# Nanobody design against an ArsR family transcriptional regulator

The target is an ArsR family transcriptional regulator from Burkholderiaceae.

Target sequence: MSFADRVLTALRADSQAMMTDLQLAKALGNADASKLSHHLLLLQDSGLVAKTATSGWRLTWAGHDRAEARSVA

Starting nanobody, numbered sequentially rather than by an antibody scheme: EVQLVESGGGVVQPGGSLRLSCAASGFTISSYNMYWYRQAAGIERELIATIRRNGRTRYVDSVKGRFTISRDNSENTMYLQMNSLRAEDTGLYYCARLHESDPLAAYWGQGTLVTVSS

Computed backbone of the complex, before any changes:
């Protein structure tokens, strides 16, 4: 599973379906902050995540679809 | 080769209508969830509507009741009917499909520009 897919999976598993950068880093085994930030921007550019009004990240519907396909395939 | 080509954008007055098209080639459009995004200048792309493989549709609140997504499987084309257009709907409109193996490599069209001005 790619790091990008691990980010999507972590967001899908959260009960609120949104997480801050810090929460995501912790969920990913204390992932490097620079690497995580870079992947979040790439995922945003790909349309799979979006910033929340409160400075967190959430899945878009496309992000949910991607994460779901990985879990049930 | 998977390709998506948007068309139908233009300049329209507030309250007007436009119909956007997304012509797909290299895959069967009804076999995938399909998405419409839009991007205003200086802002990240926003997902606004989806049509799922089973035909169910969803819309963000800002376009619900004004925009209708549909598809014509015989022409392998998705549509976005935009009614009651507002200045804030101005932007570049993209259709998209997810990549099967790489989440960072979604398939996009080139975009079609919609300008709503009086």
């Amino acid at each position: 599973m790619s790091f990008a897919d691990r980010v999507l999976t972590a967001l899908r598993a959260d009960s609120q379906a949104m997480m801050t950068d810090l929460q995501l880093a912790k969920a990913l085994g204390n992932a490097d902050a620079s690497k995580l930030s870079h992947h979040l921007l790439l995922l945003q550019d790909s349309g799979l995540v979006a910033k929340t009004a409160t400075s967190g990240w959430r899945l878009t519907w496309a992000g949910h679809d991607r994460a779901e396909a990985r879990s049930v395939a | 080769e998977v390709q998506l080509v948007e068309s139908g954008g233009g300049v329209v007055q507030p309250g007007g209508s436009l119909r956007l098209s997304c012509a797909a080639s290299g895959f069967t459009i009804s076999s995938y969830n399909m998405y419409w995004y839009r991007q205003a200048a200086g802002i990240e792309r926003e997902l606004i509507a989806t049509i799922r493989r089973n035909g169910r549709t969803r819309y963000v609140d800002s376009v619900k009741g004004r925009f209708t997504i549909s598809r014509d499987n015989s022409e392998n084309t998705m549509y976005l009917q935009m009614n009651s257009l507002r200045a804030e709907d101005t932007g570049l409109y993209y259709c998209a499909r997810l990549h099967e193996s790489d989440p960072l490599a979604a398939y996009w069209g080139q975009g079609t520009l919609v300008t709503v001005s009086s």

All structures and changes in binding described here are computed predictions, not measurements.

## 1. Y59L and P103V

Consider Y59L with P103V. Relative to the starting design, the first running best, predicted affinity is greatly lowered. In the starting binder, Tyr59 of CDR2 only grazes target Trp61, whereas Pro103 of CDR3 rests against target Asp5 and Arg66. The candidate cannot be placed reliably on the target. Proline restricts the backbone, so its loss may unsettle the loop, although the swaps are not tested separately.

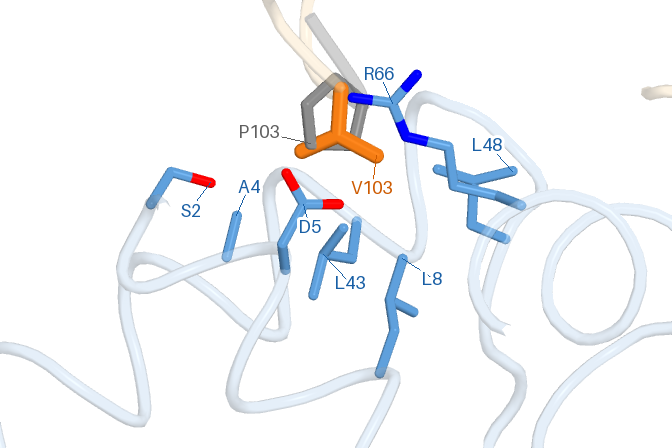
The P103V swap near target Ala4, Asp5 and Arg66, with the old side chain in gray, the new one in orange and target residues in blue. Only one of the repeated predictions is pictured each time, with dashes for its possible hydrogen bonds; a bond that most other predictions lack is treated as absent in the text.

## 2. R52N and R58I

Computationally, the binder carrying R52N and R58I binds far less favorably than the running best. Both arginines belong to CDR2: Arg52 forms a salt bridge with target Asp65, and Arg58 lies against target Trp61. The new contacts are uncertain, but asparagine cannot supply the charge for a salt bridge, and isoleucine lacks the flat, cationic group that suits an aromatic ring. Either loss could matter.

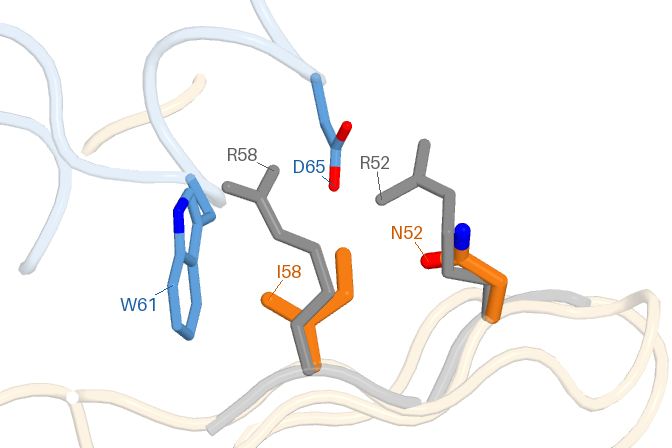
R52N and R58I, overlaid on the earlier design's pose, with target Trp61 and Asp65.

## 3. R58L and D102L

The affinity of the R58L and D102L candidate is expected to sink below that of the running best. Binder Leu58 still lies against target Trp61, and Leu102 in CDR3 only brushes target Arg66, as the aspartate does. Elsewhere, framework Arg45 loses its hydrogen bond to the backbone of target Asp45. Nonpolar contact alone may be an incomplete substitute for Arg58, though D102L could also contribute.

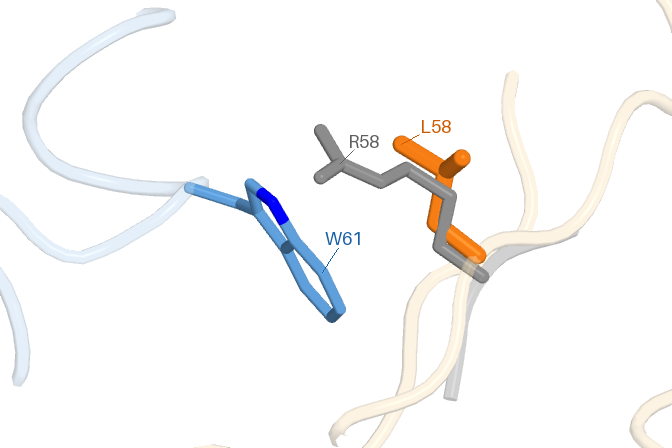
R58L beside target Trp61.

## 4. Y35Q, R58Y and L98W

With Y35Q, R58Y and L98W, the modelled grip on the target is much looser than before. In the running best, Tyr35 of CDR1 sits against target Ala62 and hydrogen-bonds to Asp65. Binder Arg58 meets target Trp61, and Leu98 of CDR3 meets target Ala62 and Arg66. No dependable arrangement emerges for the candidate. Glutamine may fail to replace the tyrosine ring, and tryptophan may crowd the leucine site, but no single swap can be blamed.

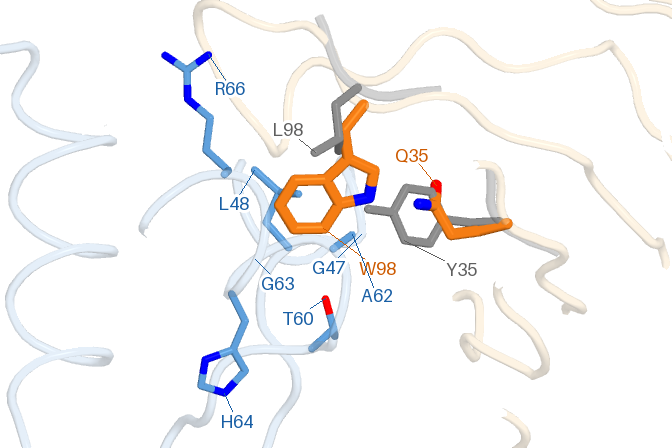
Y35Q and L98W, overlaid on the earlier pose, near target Gly47, Leu48, Ala62 and Arg66.

## 5. H99A and E100W

For the H99A and E100W candidate, the interface is predicted to bind worse. Both original CDR3 residues hydrogen-bond to target Arg66 through their backbones, which the replacements could in principle also do. The candidate's placement is too uncertain to show whether these bonds survive, so the contacts leave the decline unexplained.

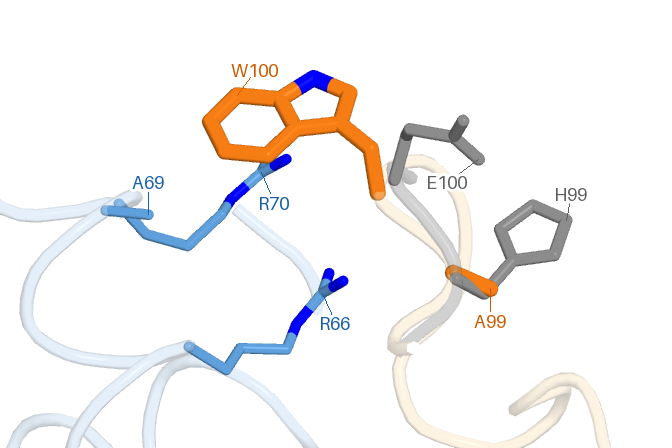
H99A and E100W with target Arg66, Ala69 and Arg70.

## 6. R52V and L98W

The binder is altered by R52V and L98W, and its predicted grip is thereby greatly loosened. Valine cannot reproduce the salt bridge from binder Arg52 to target Asp65, while tryptophan brings a large, rigid ring to where Leu98 fits against target Ala62 and Arg66. Without a trustworthy model of this complex, lost charge and crowding both remain possible causes.

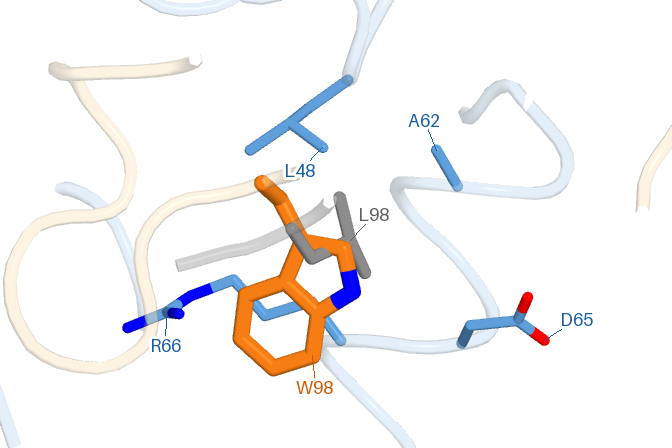
L98W among target Leu48, Ala62, Asp65 and Arg66.

## 7. L98K and H99Y

Consider L98K with H99Y. Relative to the running best, computed affinity is sharply lowered. Binder Leu98 offers a nonpolar surface to target Ala62 and Arg66, and the backbone of binder His99 bonds to the same arginine. The new geometry is unresolved, but lysine would bring a positive charge close to that of Arg66, which is plausibly unfavorable.

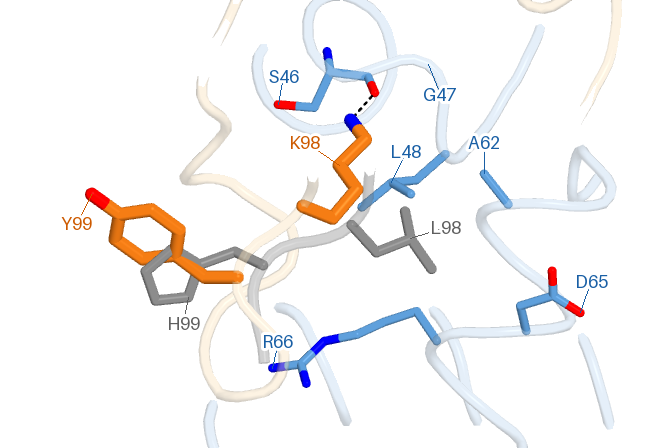
L98K and H99Y near target Leu48, Ala62, Asp65 and Arg66.

## 8. N54D and A105L

Computationally, the binder carrying N54D and A105L binds more favorably than the running best, and both swaps are carried forward. Position 54 in CDR2 has no stable target contact in either form, and position 105 in CDR3 only skims target Ser46 before and after.

The differences appear nearby. Binder Pro103 gains contact with target Ala4 and a backbone hydrogen bond to Ser46, while binder Leu98 loses contact with target Ala62. This suggests that CDR3 settles differently, an indirect effect that cannot be assigned to either swap alone.

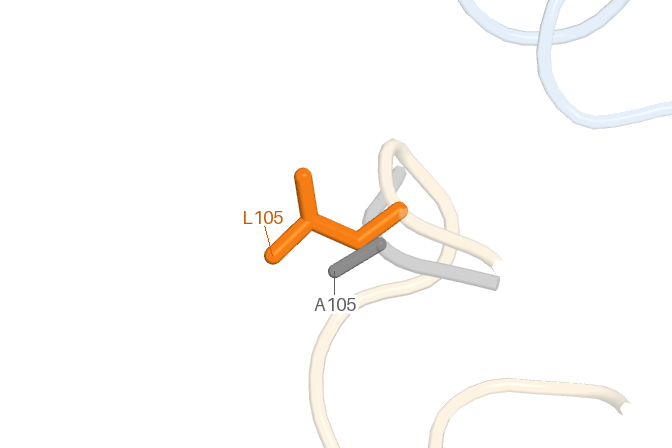
A105L, with no target residue close enough to be drawn.

## 9. T50V, R52Y and L98D

The affinity of the T50V, R52Y and L98D candidate is expected to fall far below that of the new running best. Before the swaps, binder Thr50 in CDR2 touches target Trp61, Arg52 pairs with target Asp65, and Leu98 leans on target Arg66. Afterwards, no reliable binding mode is found. Removing a positive charge and adding a negative one near Asp65 may be costly, as may losing the leucine's nonpolar surface.

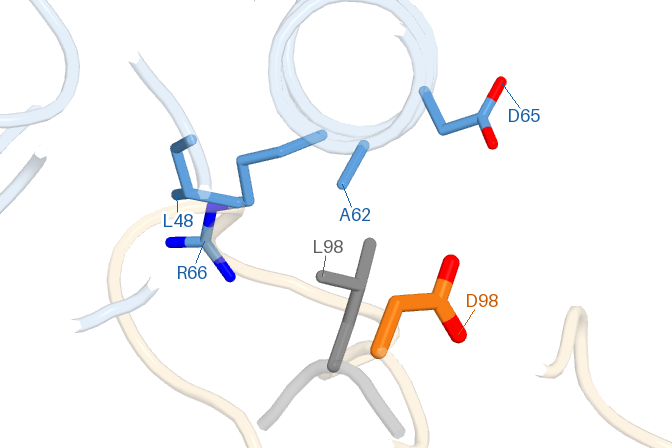
L98D, overlaid on the earlier pose, with target Leu48, Ala62, Asp65 and Arg66.

## 10. Y35I, D102E and P103V

With Y35I, D102E and P103V, the predicted grip is much looser than before. The candidate's contacts cannot be established, but isoleucine lacks the hydroxyl with which binder Tyr35 can bond to target Asp65. Valine replaces a proline that now engages target Ala4, Asp5, Ser46 and Arg66. These seem likelier causes than D102E, which conserves the charge of a residue at the fringe of target Arg66.

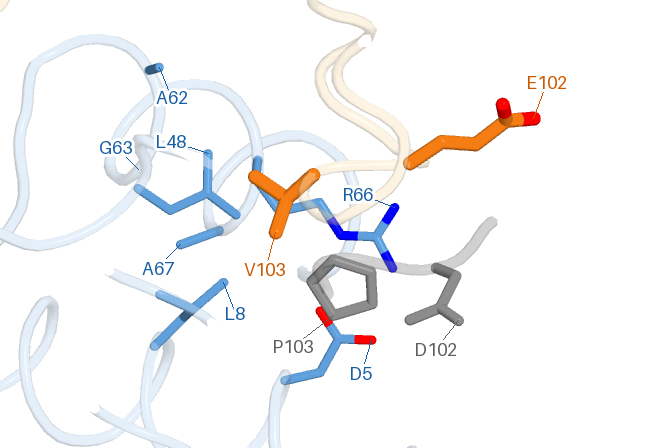
D102E and P103V, overlaid on the earlier pose, near target Asp5, Leu8 and Arg66.

## 11. R52K and Y59V

For the R52K and Y59V candidate, the modelled interface binds about as well as before, and the running best is retained. Binder Lys52 preserves the salt bridge to target Asp65, and Val59, like the tyrosine, hardly reaches target Trp61. Binder Leu98 trades contact with target Arg66 for Ala62. Set against the candidates with asparagine, valine or tyrosine at position 52, this suggests that positive charge matters more there than arginine's particular shape.

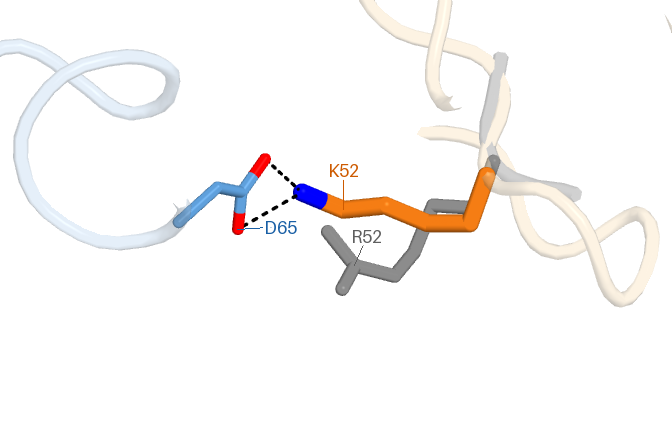
R52K beside target Asp65.

## 12. S101W and L104N

The binder is altered by S101W and L104N, which loosens its computed grip greatly. In the running best, the backbone of Ser101 bonds to target Arg66, and Leu104 nestles among target Ala4, His39, Leu42 and Leu43. The candidate has no well-defined placement. A polar asparagine would suit that largely hydrophobic patch poorly, although the bulky tryptophan could also disturb CDR3.

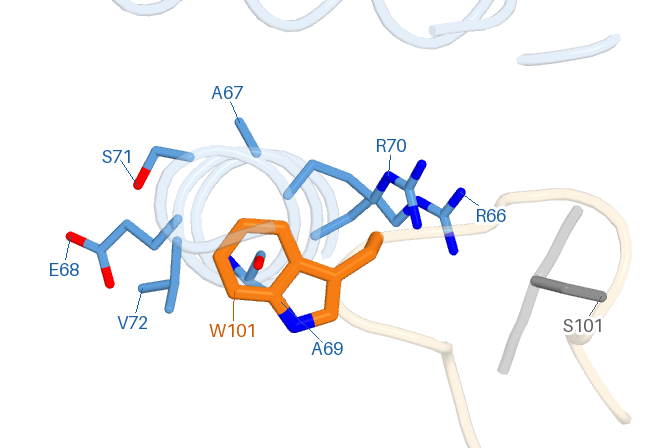
S101W, overlaid on the earlier pose, alongside target residues Arg66 to Val72.

## 13. E100Q and A106M

Consider E100Q with A106M. Relative to the running best, predicted affinity is raised, and both CDR3 swaps are kept. Binder Gln100 only brushes target Arg66, losing the backbone hydrogen bond made by Glu100, while Met106 rests on target Ser46 as the alanine does. Binder Leu98 gains contact with target Ala62 and Asp65, and framework Trp108 parts from target Gly47.

The longer methionine, the removal of a charge, or both may seat the loop better against the target helix, apparently outweighing the lost bond.

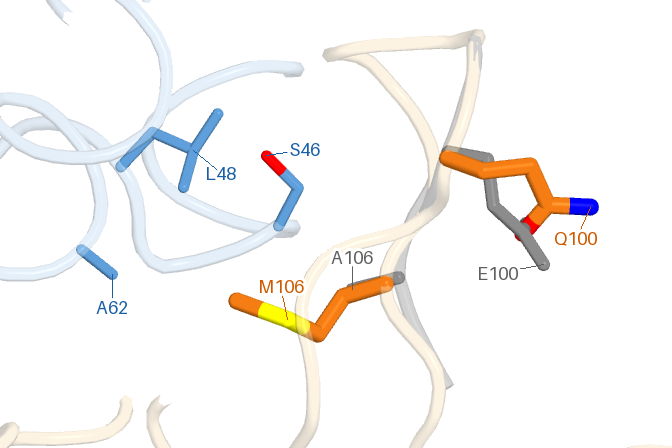
E100Q and A106M with target Ser46, Leu48 and Ala62.

## 14. Y35K, P103E and M106S

The affinity of the Y35K, P103E and M106S candidate is predicted to drop far below that of the running best. The swaps remove binder Tyr35 from target Ala62 and Asp65, Pro103 from its site around target Ala4 and Asp5, and Met106 from target Ser46. What replaces these contacts is unclear. Charged or small polar side chains may pack less well here, and glutamate could be repelled by target Asp5.

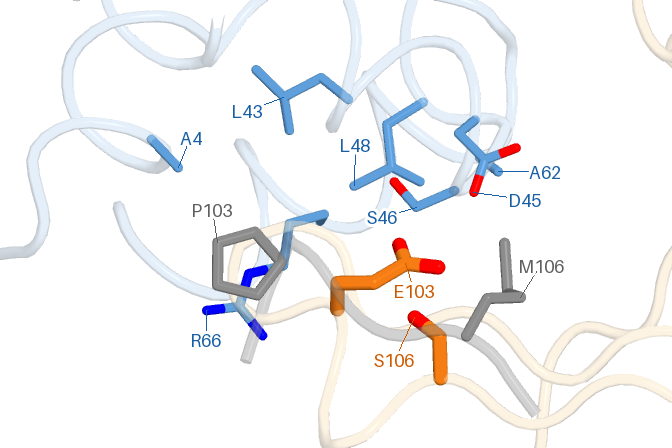
P103E and M106S, overlaid on the earlier pose, near target Ala4, Ser46 and Arg66.

## 15. R52K, Y59V and Q100W

With R52K, Y59V and Q100W, the modelled grip is tighter than before, and this candidate becomes the running best. Binder Lys52 keeps the salt bridge to target Asp65. Val59 and Trp100, like their predecessors, make only glancing contact with target Trp61 and Arg66, respectively.

Because R52K and Y59V together are about neutral in candidate 11, Q100W is the likeliest contributor, though the background differs and the contacts do not explain the gain. Tryptophan at position 100 also appears in candidate 5, so that decline may reflect H99A or the earlier sequence context.

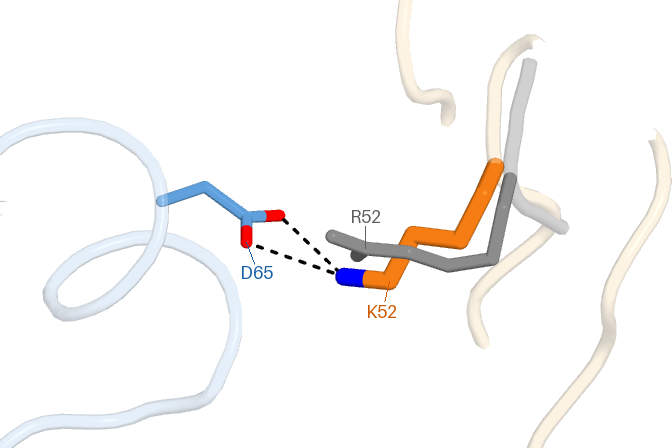
R52K with target Asp65.

## 16. S101L and L105I

For the S101L and L105I candidate, predicted binding is essentially unchanged, and neither swap is adopted. Binder Leu101 retains the hydrogen bond to target Arg66, presumably because it comes from the backbone and needs no serine hydroxyl. Ile105 remains at the margin of target Ser46. Binder Leu98 loses contact with target Ala62 at no evident net cost.

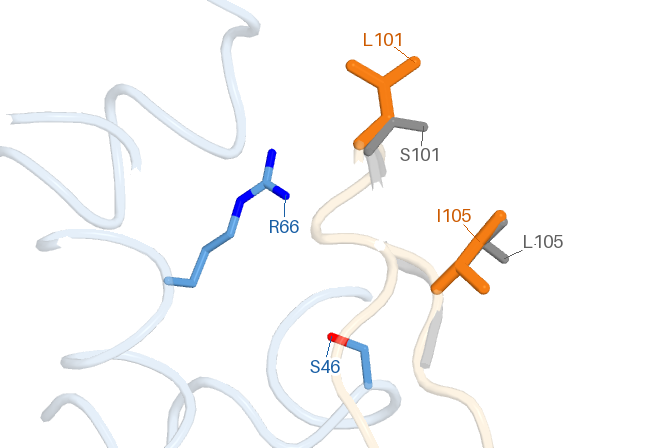
S101L and L105I with target Ser46 and Arg66.

## 17. V59I and L104G

The binder is altered by V59I and L104G, and its predicted grip is thereby greatly loosened. Position 59 still only grazes target Trp61. Gly104, with no side chain, gives up the leucine's contacts with target Ala4, Leu42 and Leu43 and merely skims Arg66.

Contacts shift across CDR3. The His99 backbone gains a bond to target Arg66, and Trp100 settles against target Arg66 and Ala69. Meanwhile, binder Ser101 loses its backbone bond, Leu98 leaves target Ala62, and Pro103 leaves target Ala4. Together with candidate 12, this points to Leu104 as a hydrophobic anchor for the loop.

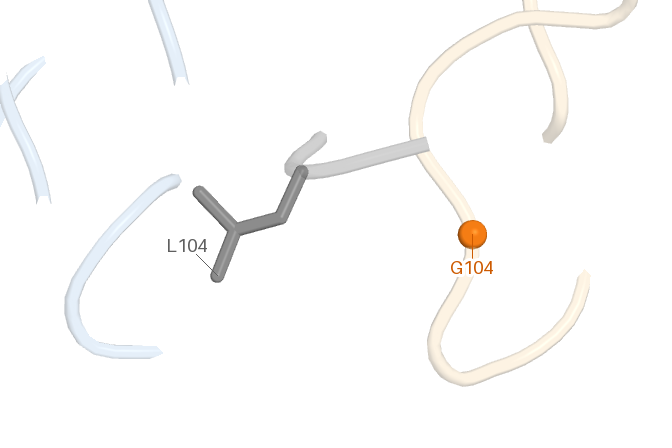
L104G, with the old binder overlaid on the new pose and no target residue close enough to be drawn.

## 18. K52S, L98F and P103L

Consider K52S, L98F and P103L. Relative to the running best, computed affinity is greatly lowered. Serine cannot maintain the salt bridge to target Asp65. Phenylalanine enlarges the binder residue facing target Ala62, Asp65 and Arg66, and leucine removes the proline ring beside target Ala4 and Asp5. The complex is too uncertain to inspect, so lost charge cannot be separated from altered shape.

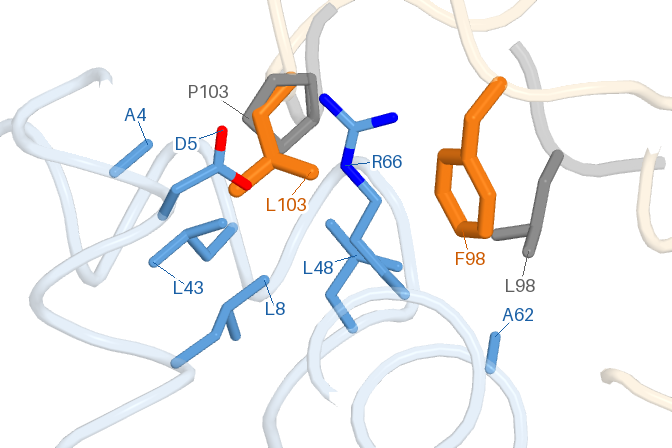
L98F and P103L near target Ala4, Asp5, Ala62 and Arg66.

## 19. R58Y and M106S

Computationally, the binder carrying R58Y and M106S binds far less favorably than the running best, which stays in place. Binder Arg58 lies on target Trp61 and Met106 on target Ser46, but their replacements cannot be located with confidence. Tyrosine would forfeit any attraction between a positive charge and the tryptophan ring, and serine offers less packing surface than methionine. Either may contribute.

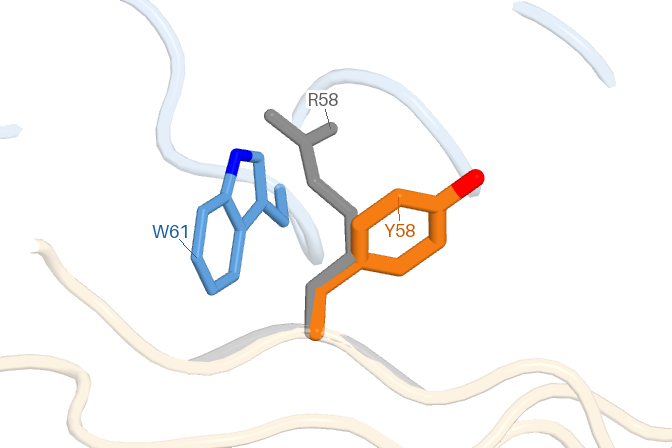
R58Y, overlaid on the earlier pose, beside target Trp61.

## The resulting design and what the predictions favor

The best design overall is candidate 15, which is predicted to bind far better than the starting nanobody, with a confidently modelled interface. Its net swaps are R52K, N54D, Y59V, E100W, A105L and A106M.

Final sequence: EVQLVESGGGVVQPGGSLRLSCAASGFTISSYNMYWYRQAAGIERELIATIKRDGRTRVVDSVKGRFTISRDNSENTMYLQMNSLRAEDTGLYYCARLHWSDPLLMYWGQGTLVTVSS

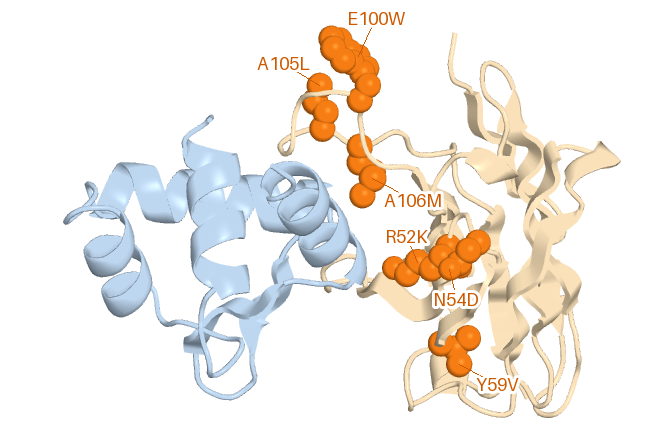
The final complex, with the target in pale blue, the binder in pale orange and the side chains that differ from the start as orange spheres.

The predictions favor a binder that surrounds target Asp65 with polar partners: lysine or arginine at position 52, supported by hydrogen bonds from Asn33 and Tyr35. Target Trp61 is covered by binder Leu47, Thr50, Arg58 and Val60, and every candidate that replaces Arg58 fares worse. Framework Tyr37, Glu44, Arg45 and Trp108 meet the target stretch from Gln44 to Gly47, although alternatives there are untested.

In CDR3, the predictions favor a medium-sized nonpolar leucine at 98, a rigid proline at 103 and a hydrophobic leucine at 104, with the backbone at 101 bonded to target Arg66. The predicted gains come from candidates that preserve this core chemistry and vary its edges, ending with larger hydrophobic residues at 100, 105 and 106. Since the swaps always come in groups, each preference is an inference. On that basis, the changes to avoid are removing the positive charge at 52 or 58, replacing Tyr35 or Pro103, placing charged or aromatic residues at 98, and making position 104 small or polar.